# Recognition of an NTF2-related export protein by a nanobody

The target was an NTF2-related export protein from Macrostomum lignano, or possibly one domain of it.

Target sequence: MSSDNNKPLDQARCDAAAVRFCTMYYKRMSDTRQNLTPLYADQAVLAWNGHRHSGKQEIGQFYAQLPNCIAQPYSVSAQLLDGDIFPPNSLLATCHGQVKFLRCEDRRHKLFSQAFVLSRQSDGTFVILSDTFRTSEP

Its binding site combined a helical surface with neighboring strands and the N-terminal loop, and offered both charged and nonpolar side chains. The binder was a 116-residue nanobody.

Starting design: QVQLQESGGGLVQPGGSLRLSCAASGDISRIWAMGWYRQSPGKQRELVATILSNGIALHVYSVKGRFTISRENAKNAWYLQMNSLKPEDTGVYYCHADIRRDGESWGQGTQVTVSS

Predicted structure:
């Protein structure tokens, strides 16, 4: 039986957690969009291209209205966050990649960057405390 | 369903190399991403590297520059090339498939032991 999720998060586990989280996140964004909402903390904040959405419910409503897309990361980096300032076992995950919105008349891909503040829960899963997403033209 | 079978594990000296292989069969058109995980004694299974359906590979920092995940579409096979192996790399390595609609599949695991 492994109990590593009871140990304090270190930088090595931080890196692995970020890659795993982001791979799952963009799979859900692309394939099972409704399963994104449970990843957010009740009081989480999403900034999407400068537009603020506060709380899990508002974030879920936003994603429900977002056009279908394929989002794929091509780089992920992680930074362990100070436990005196953030909840214990918190990390910053920064992702870069490309997104293509399938129902839009402009079917060209856009570049994205996304930053997550994540916190590991007692069951070992991560919850999103803060999320900033921006697109740009390639 | 997707079935995965690993091979290529073994005993190797520090500084040596191994290449792990993962063969996939079944409904492989639904695979979103393939990954390699490892489990050291007393620890949870941890991601080592993943490769997305578009060919982009992501590696965790501790193996970056030493390990390379790749795929061979003609054989429905994925590989983990492990160079400059360290005793800390010892563990059971599992092939993992992320399958669309929140599915997944795991191989049975292959033992890698790095020791003098």
């Amino acid at each position: 039986m492994s109990s590593d999720n009871n140990k304090p998060l270190d930088q090595a586990r931080c890196d692995a957690a970020a890659v795993r989280f982001c791979t799952m996140y963009y799979k859900r964004m692309s394939d099972t969009r409704q399963n994104l909402t449970p990843l957010y903390a009740d009081q989480a904040v999403l900034a999407w291209n400068g537009h603020r959405h506060s709380g899990k419910q508002e974030i879920g409503q936003f994603y429900a209205q977002l056009p279908n897309c394929i989002a794929q990361p091509y780089s992920v980096s992680a930074q362990l966050l100070d436990g005196d300032i953030f909840p214990p076992n918190s990390l910053l995950a920064t992702c870069h990649g490309q997104v293509k919105f399938l129902r839009c008349e402009d079917r060209r891909h856009k570049l994205f960057s996304q930053a997550f503040v994540l916190s590991r829960q007692s069951d070992g899963t991560f919850v999103i405390l803060s999320d900033t997403f921006r697109t740009s033209e390639p | 369903q997707v079935q995965l079978q690993e091979s290529g594990g073994g005993l190797v000296q520090p500084g040596g190399s191994l290449r792990l292989s993962c063969a996939a069969s079944g409904d492989i058109s639904r695979i979103w991403a393939m990954g390699w995980y490892r489990q050291s004694p007393g620890k949870q299974r941890e991601l080592v590297a993943t490769i997305l359906s578009n060919g982009i590979a992501l590696h965790v920092y501790s193996v970056k520059g030493r390990f390379t995940i790749s795929r061979e579409n003609a054989k429905n096979a994925w590989y983990l090339q492990m160079n400059s192996l360290k005793p800390e790399d010892t563990g059971v390595y599992y092939c993992h498939a992320d399958i669309r609609r929140d599915g997944e599949s795991w191989g049975q695991g292959t033992q890698v032991t790095v020791s003098s």

Residues are numbered sequentially along each chain, without an antibody numbering scheme. All structures and effects were obtained by computation, not by experiment.

Initially, the binder's framework and CDR2 covered target residues A16, V19, R20 and Q72 to S75, while CDR1 and CDR3 gathered around target K27 and D31. Every substitution was made in the binder, and each variant was compared with the current lead, the best design up to that point.

## 1. T50V

With T50V, predicted binding improved. This CDR2 position only grazed target V19 and T23, before and after. Valine resembles threonine in shape but has a methyl in place of the hydroxyl, which may have suited the nonpolar surroundings of V19, although no new contact explained the gain. The variant became the current lead.

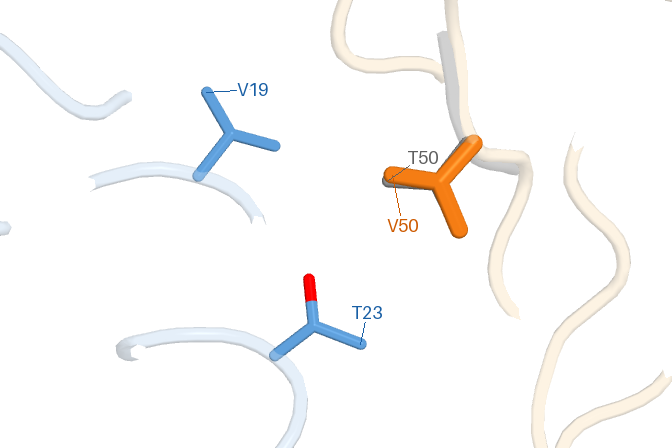
T50V beside target V19 and T23, with the old side chain in gray, the new one in orange and target residues in blue. These views use one predicted model apiece and draw its polar contacts as dashes; some don't hold up in repeat predictions, and the text doesn't count them.

## 2. I99Q

I99Q likely left complex formation unaffected. Either residue at this CDR3 position made a backbone hydrogen bond to target K27, an interaction that needs no particular side chain. Elsewhere, binder Q44 met target S2, while binder E46 approached the like charge of target D4. The lead was unchanged.

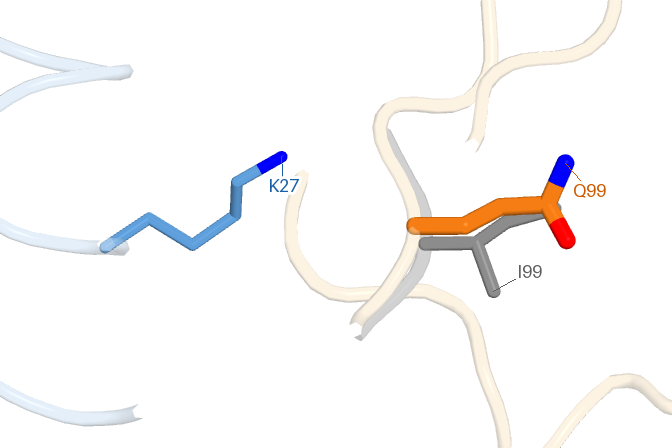
I99Q with target K27.

## 3. G103P

The CDR3 substitution G103P was predicted to weaken binding. Glycine had brushed target K27, whereas proline made no lasting contact. Binder W32 gained contacts with target T23 and Q72, but the hydrogen bonds from binder R101 to target D31 and from binder D102 to target N35 disappeared. Proline's ring restricts the backbone and may have distorted the loop. It was discarded.

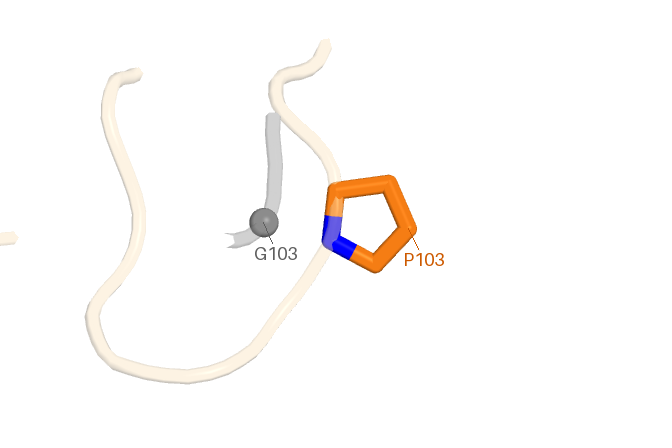
G103P, with no target residue near enough to be drawn.

## 4. G103Q

With G103Q, computed binding held steady, and the lead stood. Glutamine touched target K27 as lightly as glycine had. The position evidently had room for a side chain, suggesting that proline's rigidity had mattered more than its bulk.

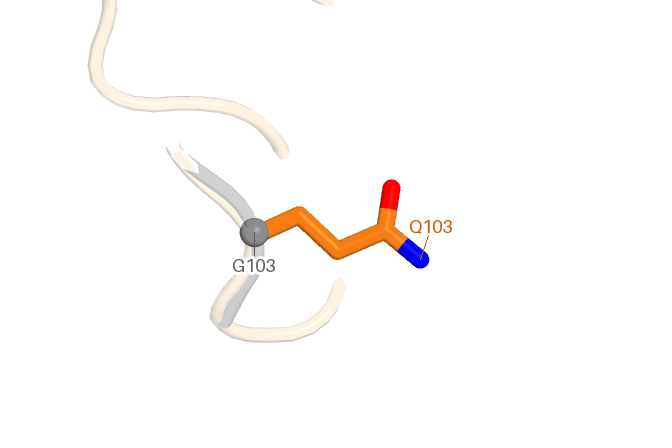
G103Q, with no target residue within drawing range.

## 5. W32Y+R101G

W32Y+R101G likely made little difference to complex formation. In CDR1, tryptophan had rested against target K27 and S30; tyrosine kept only the K27 packing but added a hydrogen bond to that residue's backbone. In CDR3, glycine lost arginine's backbone hydrogen bond to target D31, and binder R100 stopped packing there, while binder Q44 gained a hydrogen bond to target S2. Gains and losses may have canceled. Neither substitution was retained.

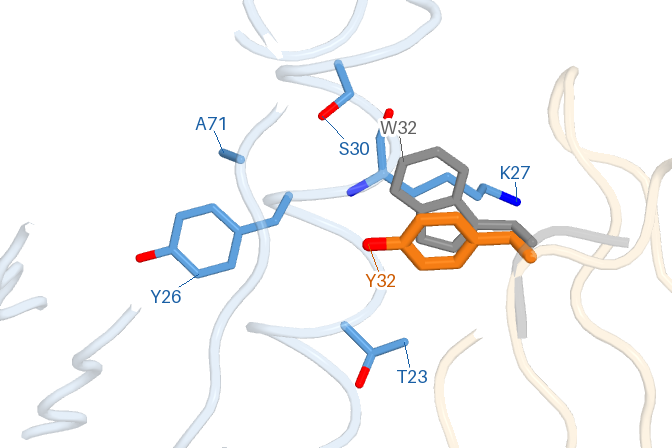
W32Y among target T23, Y26, K27 and S30.

## 6. W32Y+G103R

The CDR1 and CDR3 pair W32Y+G103R left predicted binding about as it was. Tyrosine again lay against target K27 without reaching S30, and arginine, like glycine, only skimmed K27. The smaller aromatic ring seemed an adequate partner for the lysine's hydrocarbon stem, but the lead was not replaced.

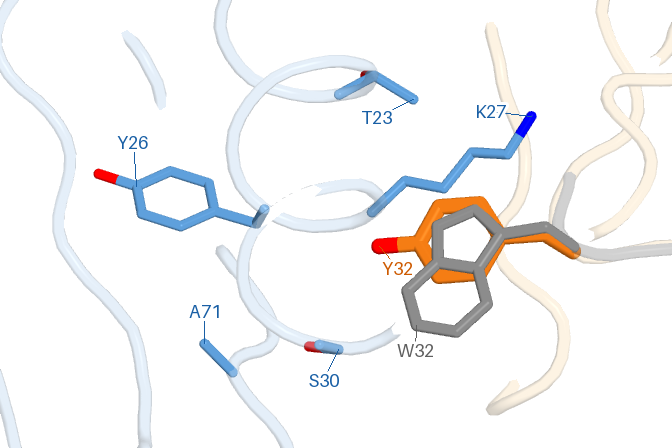
W32Y with target T23, Y26, K27 and S30.

## 7. I56D+D98E

With I56D+D98E, predicted binding weakened. Aspartate in CDR2 still contacted target Y74, but set a charge where isoleucine had offered a nonpolar surface. The longer glutamate in CDR3 preserved the salt bridge to target K27 while losing the accompanying packing. Either could have been responsible, and new contacts from binder L58 to target V76 and binder V60 to target D15 did not compensate. The pair was dropped.

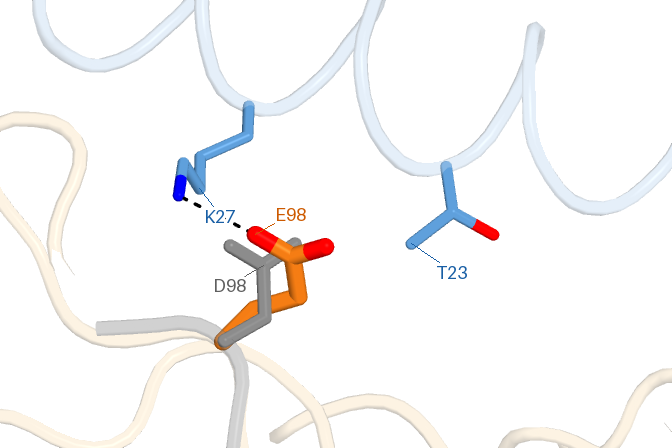
D98E near target T23 and K27.

## 8. A33F

A33F likely disfavored complex formation. Alanine in CDR1 had scarcely reached target T23, whereas phenylalanine pressed against T23 and K27. Binder W32 gained contact with target D31, but binder L58 lost its packing on target V19, and binder R100 its packing on D31. The ring may have wedged neighboring parts of the interface apart. Alanine stayed.

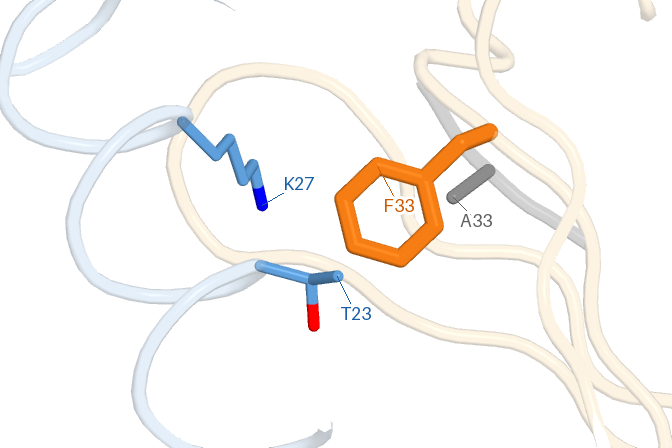
A33F against target T23 and K27.

## 9. I99R+R100G+G103D

The triple CDR3 substitution I99R+R100G+G103D was predicted to weaken binding severely and was rejected. No reliable binding arrangement emerged, so new contacts could not be assigned. Removing the arginine that had lain against target D31, or introducing one near the positive target K27, could have been costly, but the three changes could not be separated.

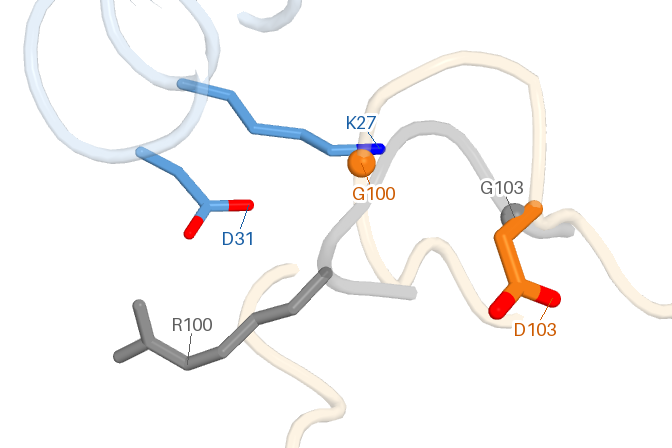
R100G and G103D with target K27 and D31, the variant superimposed on the earlier design's pose.

## 10. A33L+I99L

With A33L+I99L, predicted binding fell sharply, and the complex could not be modeled with confidence. Position 99, which bonded to target K27 through backbone, had already accepted glutamine. Suspicion therefore fell on leucine at 33, which might have crowded target T23 as phenylalanine seemed to. The lead remained in place.

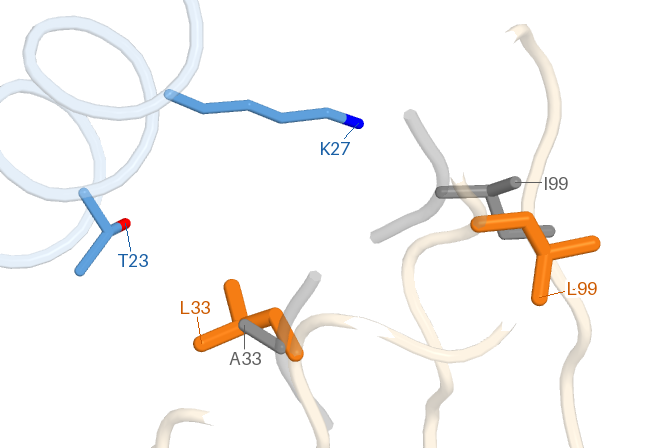
A33L and I99L near target T23 and K27.

## 11. L58N+D102V

L58N+D102V likely disfavored complex formation strongly, and its placement on the target was uncertain. In the lead, CDR2 residue L58 covered target V19, and CDR3 residue D102 hydrogen-bonded to target N35. The variant put a polar amide at the nonpolar contact and a hydrocarbon at the polar one, so either mismatch was plausible. It was set aside.

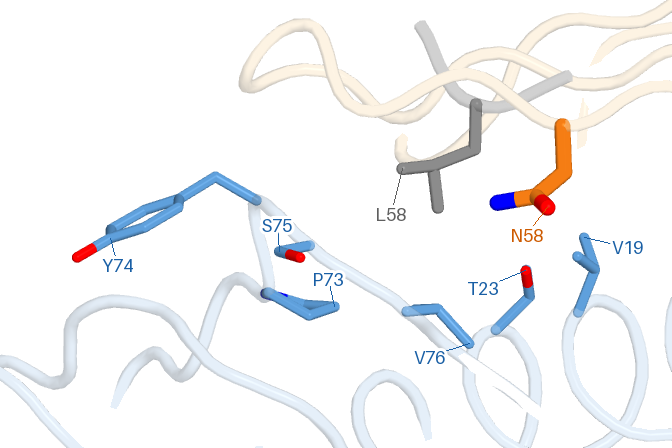
L58N with target V19, T23 and P73 to V76.

## 12. L58M+I99L+G103N

The CDR2 and CDR3 combination L58M+I99L+G103N left predicted binding essentially intact, without displacing the lead. Methionine, nonpolar and flexible, kept leucine's contact with target V19 and extended to V76. Position 99 retained its backbone hydrogen bond to target K27, and position 103 remained peripheral. The tolerance of I99L here strengthened the case against A33L in variant 10.

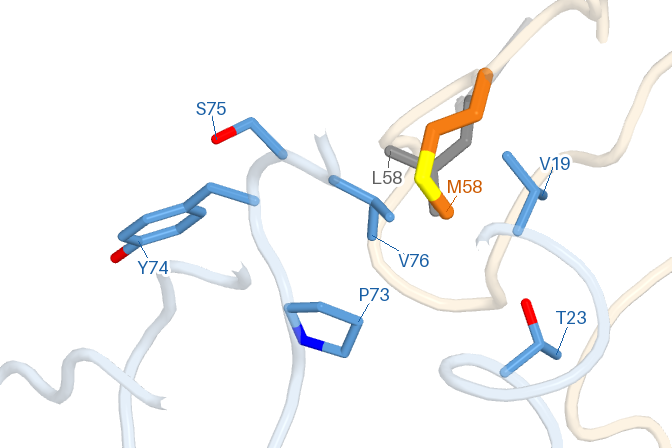
L58M with target V19, T23 and P73 to V76.

## 13. L52M+I99W

With L52M+I99W, computed binding held roughly steady. In CDR2, methionine lay against target T23, whereas leucine had met P73. Tryptophan lost the backbone hydrogen bond to target K27, and CDR3 also gave up contacts with target D31 and N35. Binder W32 gained a hydrogen bond to the target T23 backbone, and binder V60 reached target D15, perhaps offsetting the losses. Neither substitution was kept.

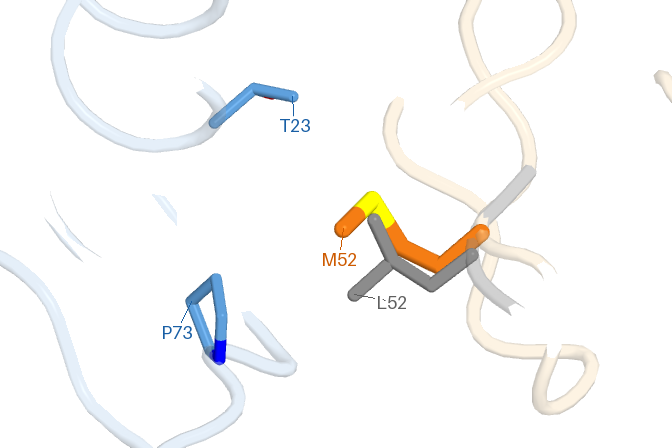
L52M with target T23 and P73.

## 14. S53T

S53T likely had no appreciable effect on complex formation. Serine and threonine both sat at the fringe of target Q72, so the extra methyl in CDR2 apparently found little to bury. Binder L52 gained contact with Q72, but the lead did not change.

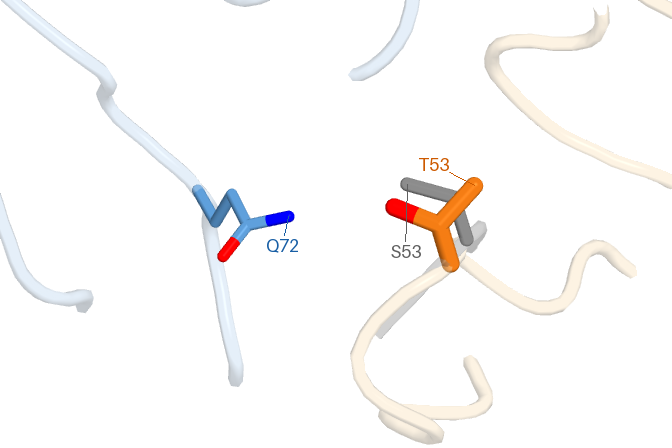
S53T beside target Q72.

## 15. W32Y+I99Q

The CDR1 and CDR3 pair W32Y+I99Q was predicted to strengthen binding. Tyrosine packed against target T23 and K27, in place of tryptophan's K27 and S30, and glutamine preserved the backbone hydrogen bond to K27. However, binder R100 lost its packing on target D31, and binder R101 and D102 lost their hydrogen bonds to target D31 and N35. The contacts thus did not readily explain the gain. Neither substitution had helped in earlier variants, so the benefit may have depended on the pairing. This became the current lead.

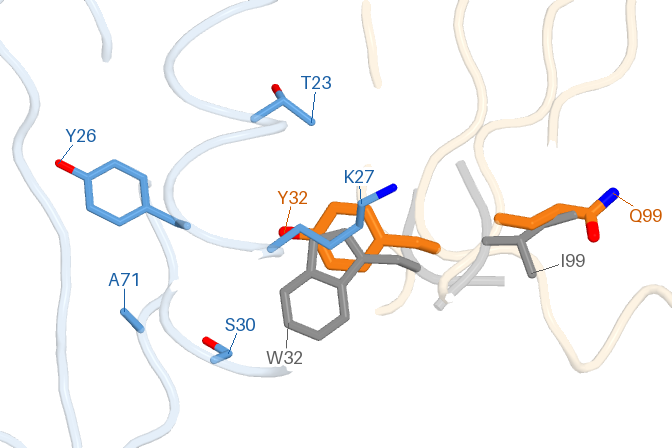
W32Y of the W32Y+I99Q pair, with target T23, Y26, K27 and S30.

## 16. I56D+L58M+D102V

With I56D+L58M+D102V, predicted binding weakened greatly, and no dependable complex was obtained. In the lead, I56 covered target Y74, L58 covered target V19 and S75, and D102 only brushed target K27. L58M had been tolerated before, whereas I56D and D102V had each appeared in a poorer variant. A charge against Y74 or an altered CDR3 was therefore the likelier cause. The variant was discarded.

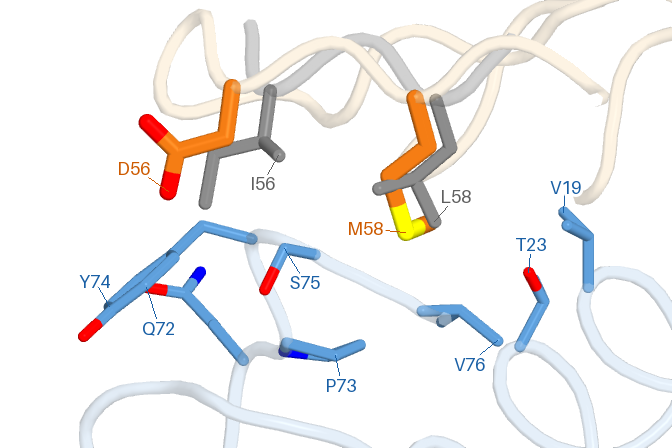
I56D and L58M with target V19, T23 and Q72 to V76.

## 17. Y32D+I56L

Y32D+I56L likely disfavored complex formation strongly, leaving the binder's position unresolved. Aspartate removed the ring that had covered target T23 and K27, while leucine merely reshaped the nonpolar side chain facing target Y74. Loss of the aromatic surface seemed the more probable cause, though it was not tested alone. The lead was retained.

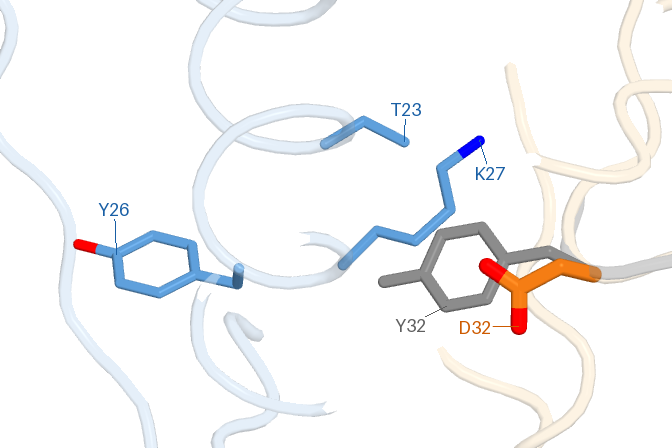
Y32D with target T23, Y26 and K27, the variant overlaid on the earlier design's pose.

## 18. R30S+N54S+R101G

The three-loop combination R30S+N54S+R101G was predicted to strengthen binding. CDR1 position 30 had no persistent target contact with either residue. In CDR2, serine hydrogen-bonded to target Q72, which asparagine had only packed against in the lead. In CDR3, glycine made a backbone hydrogen bond to target K27 where arginine had been disengaged, perhaps because the loop could bend more freely. No single substitution could be credited, and all three were carried forward.

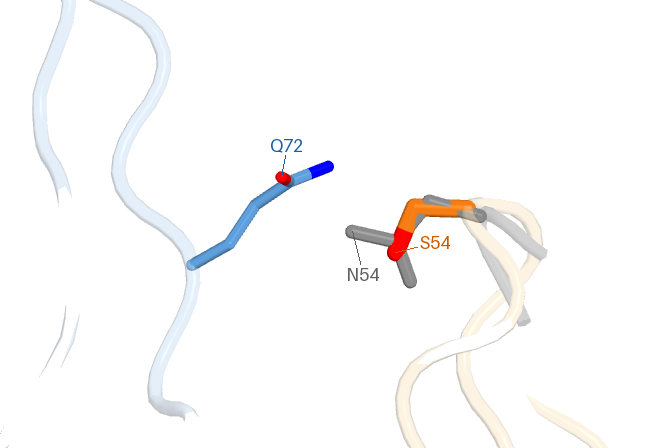
N54S beside target Q72.

## What the target favored

Variant 18 was the best design overall, carrying R30S, W32Y, T50V, N54S, I99Q and R101G. Its predicted binding was far better than that of the starting design, and its interface was modeled with confidence.

Final design: QVQLQESGGGLVQPGGSLRLSCAASGDISSIYAMGWYRQSPGKQRELVAVILSSGIALHVYSVKGRFTISRENAKNAWYLQMNSLKPEDTGVYYCHADQRGDGESWGQGTQVTVSS

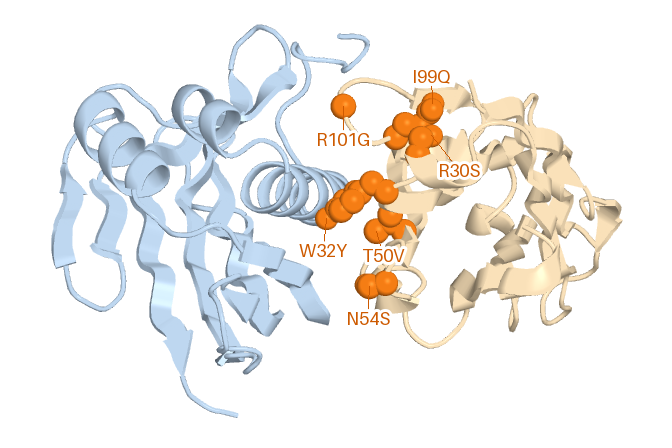
The final complex, with the target in pale blue, the binder in pale orange and side chains that differ from the start as orange spheres.

The predictions favored a binder that surrounded target K27, with an aromatic ring at 32, a salt bridge from D98 and backbone hydrogen bonds from Q99 and G101. Complementary charges lay on either side in the final model, where binder R100 paired with target D31 and binder E46 with target R20. Framework Y37 also rested on R20, and Q44 engaged target S3 and D4.

The surface from target A16 and V19 to P73 through V76 was best matched by nonpolar side chains, supplied by binder L47, V50, L52, I56, L58 and V60. A small hydrogen-bonding residue at 54 suited target Q72. Positions 99 and 103 accepted varied side chains.

The predictions argued against bulk at 33 and proline at 103. Less certainly, because these were tested only in combinations, they also discouraged aspartate at 32 or 56, asparagine at 58, valine at 102 and removal of R100.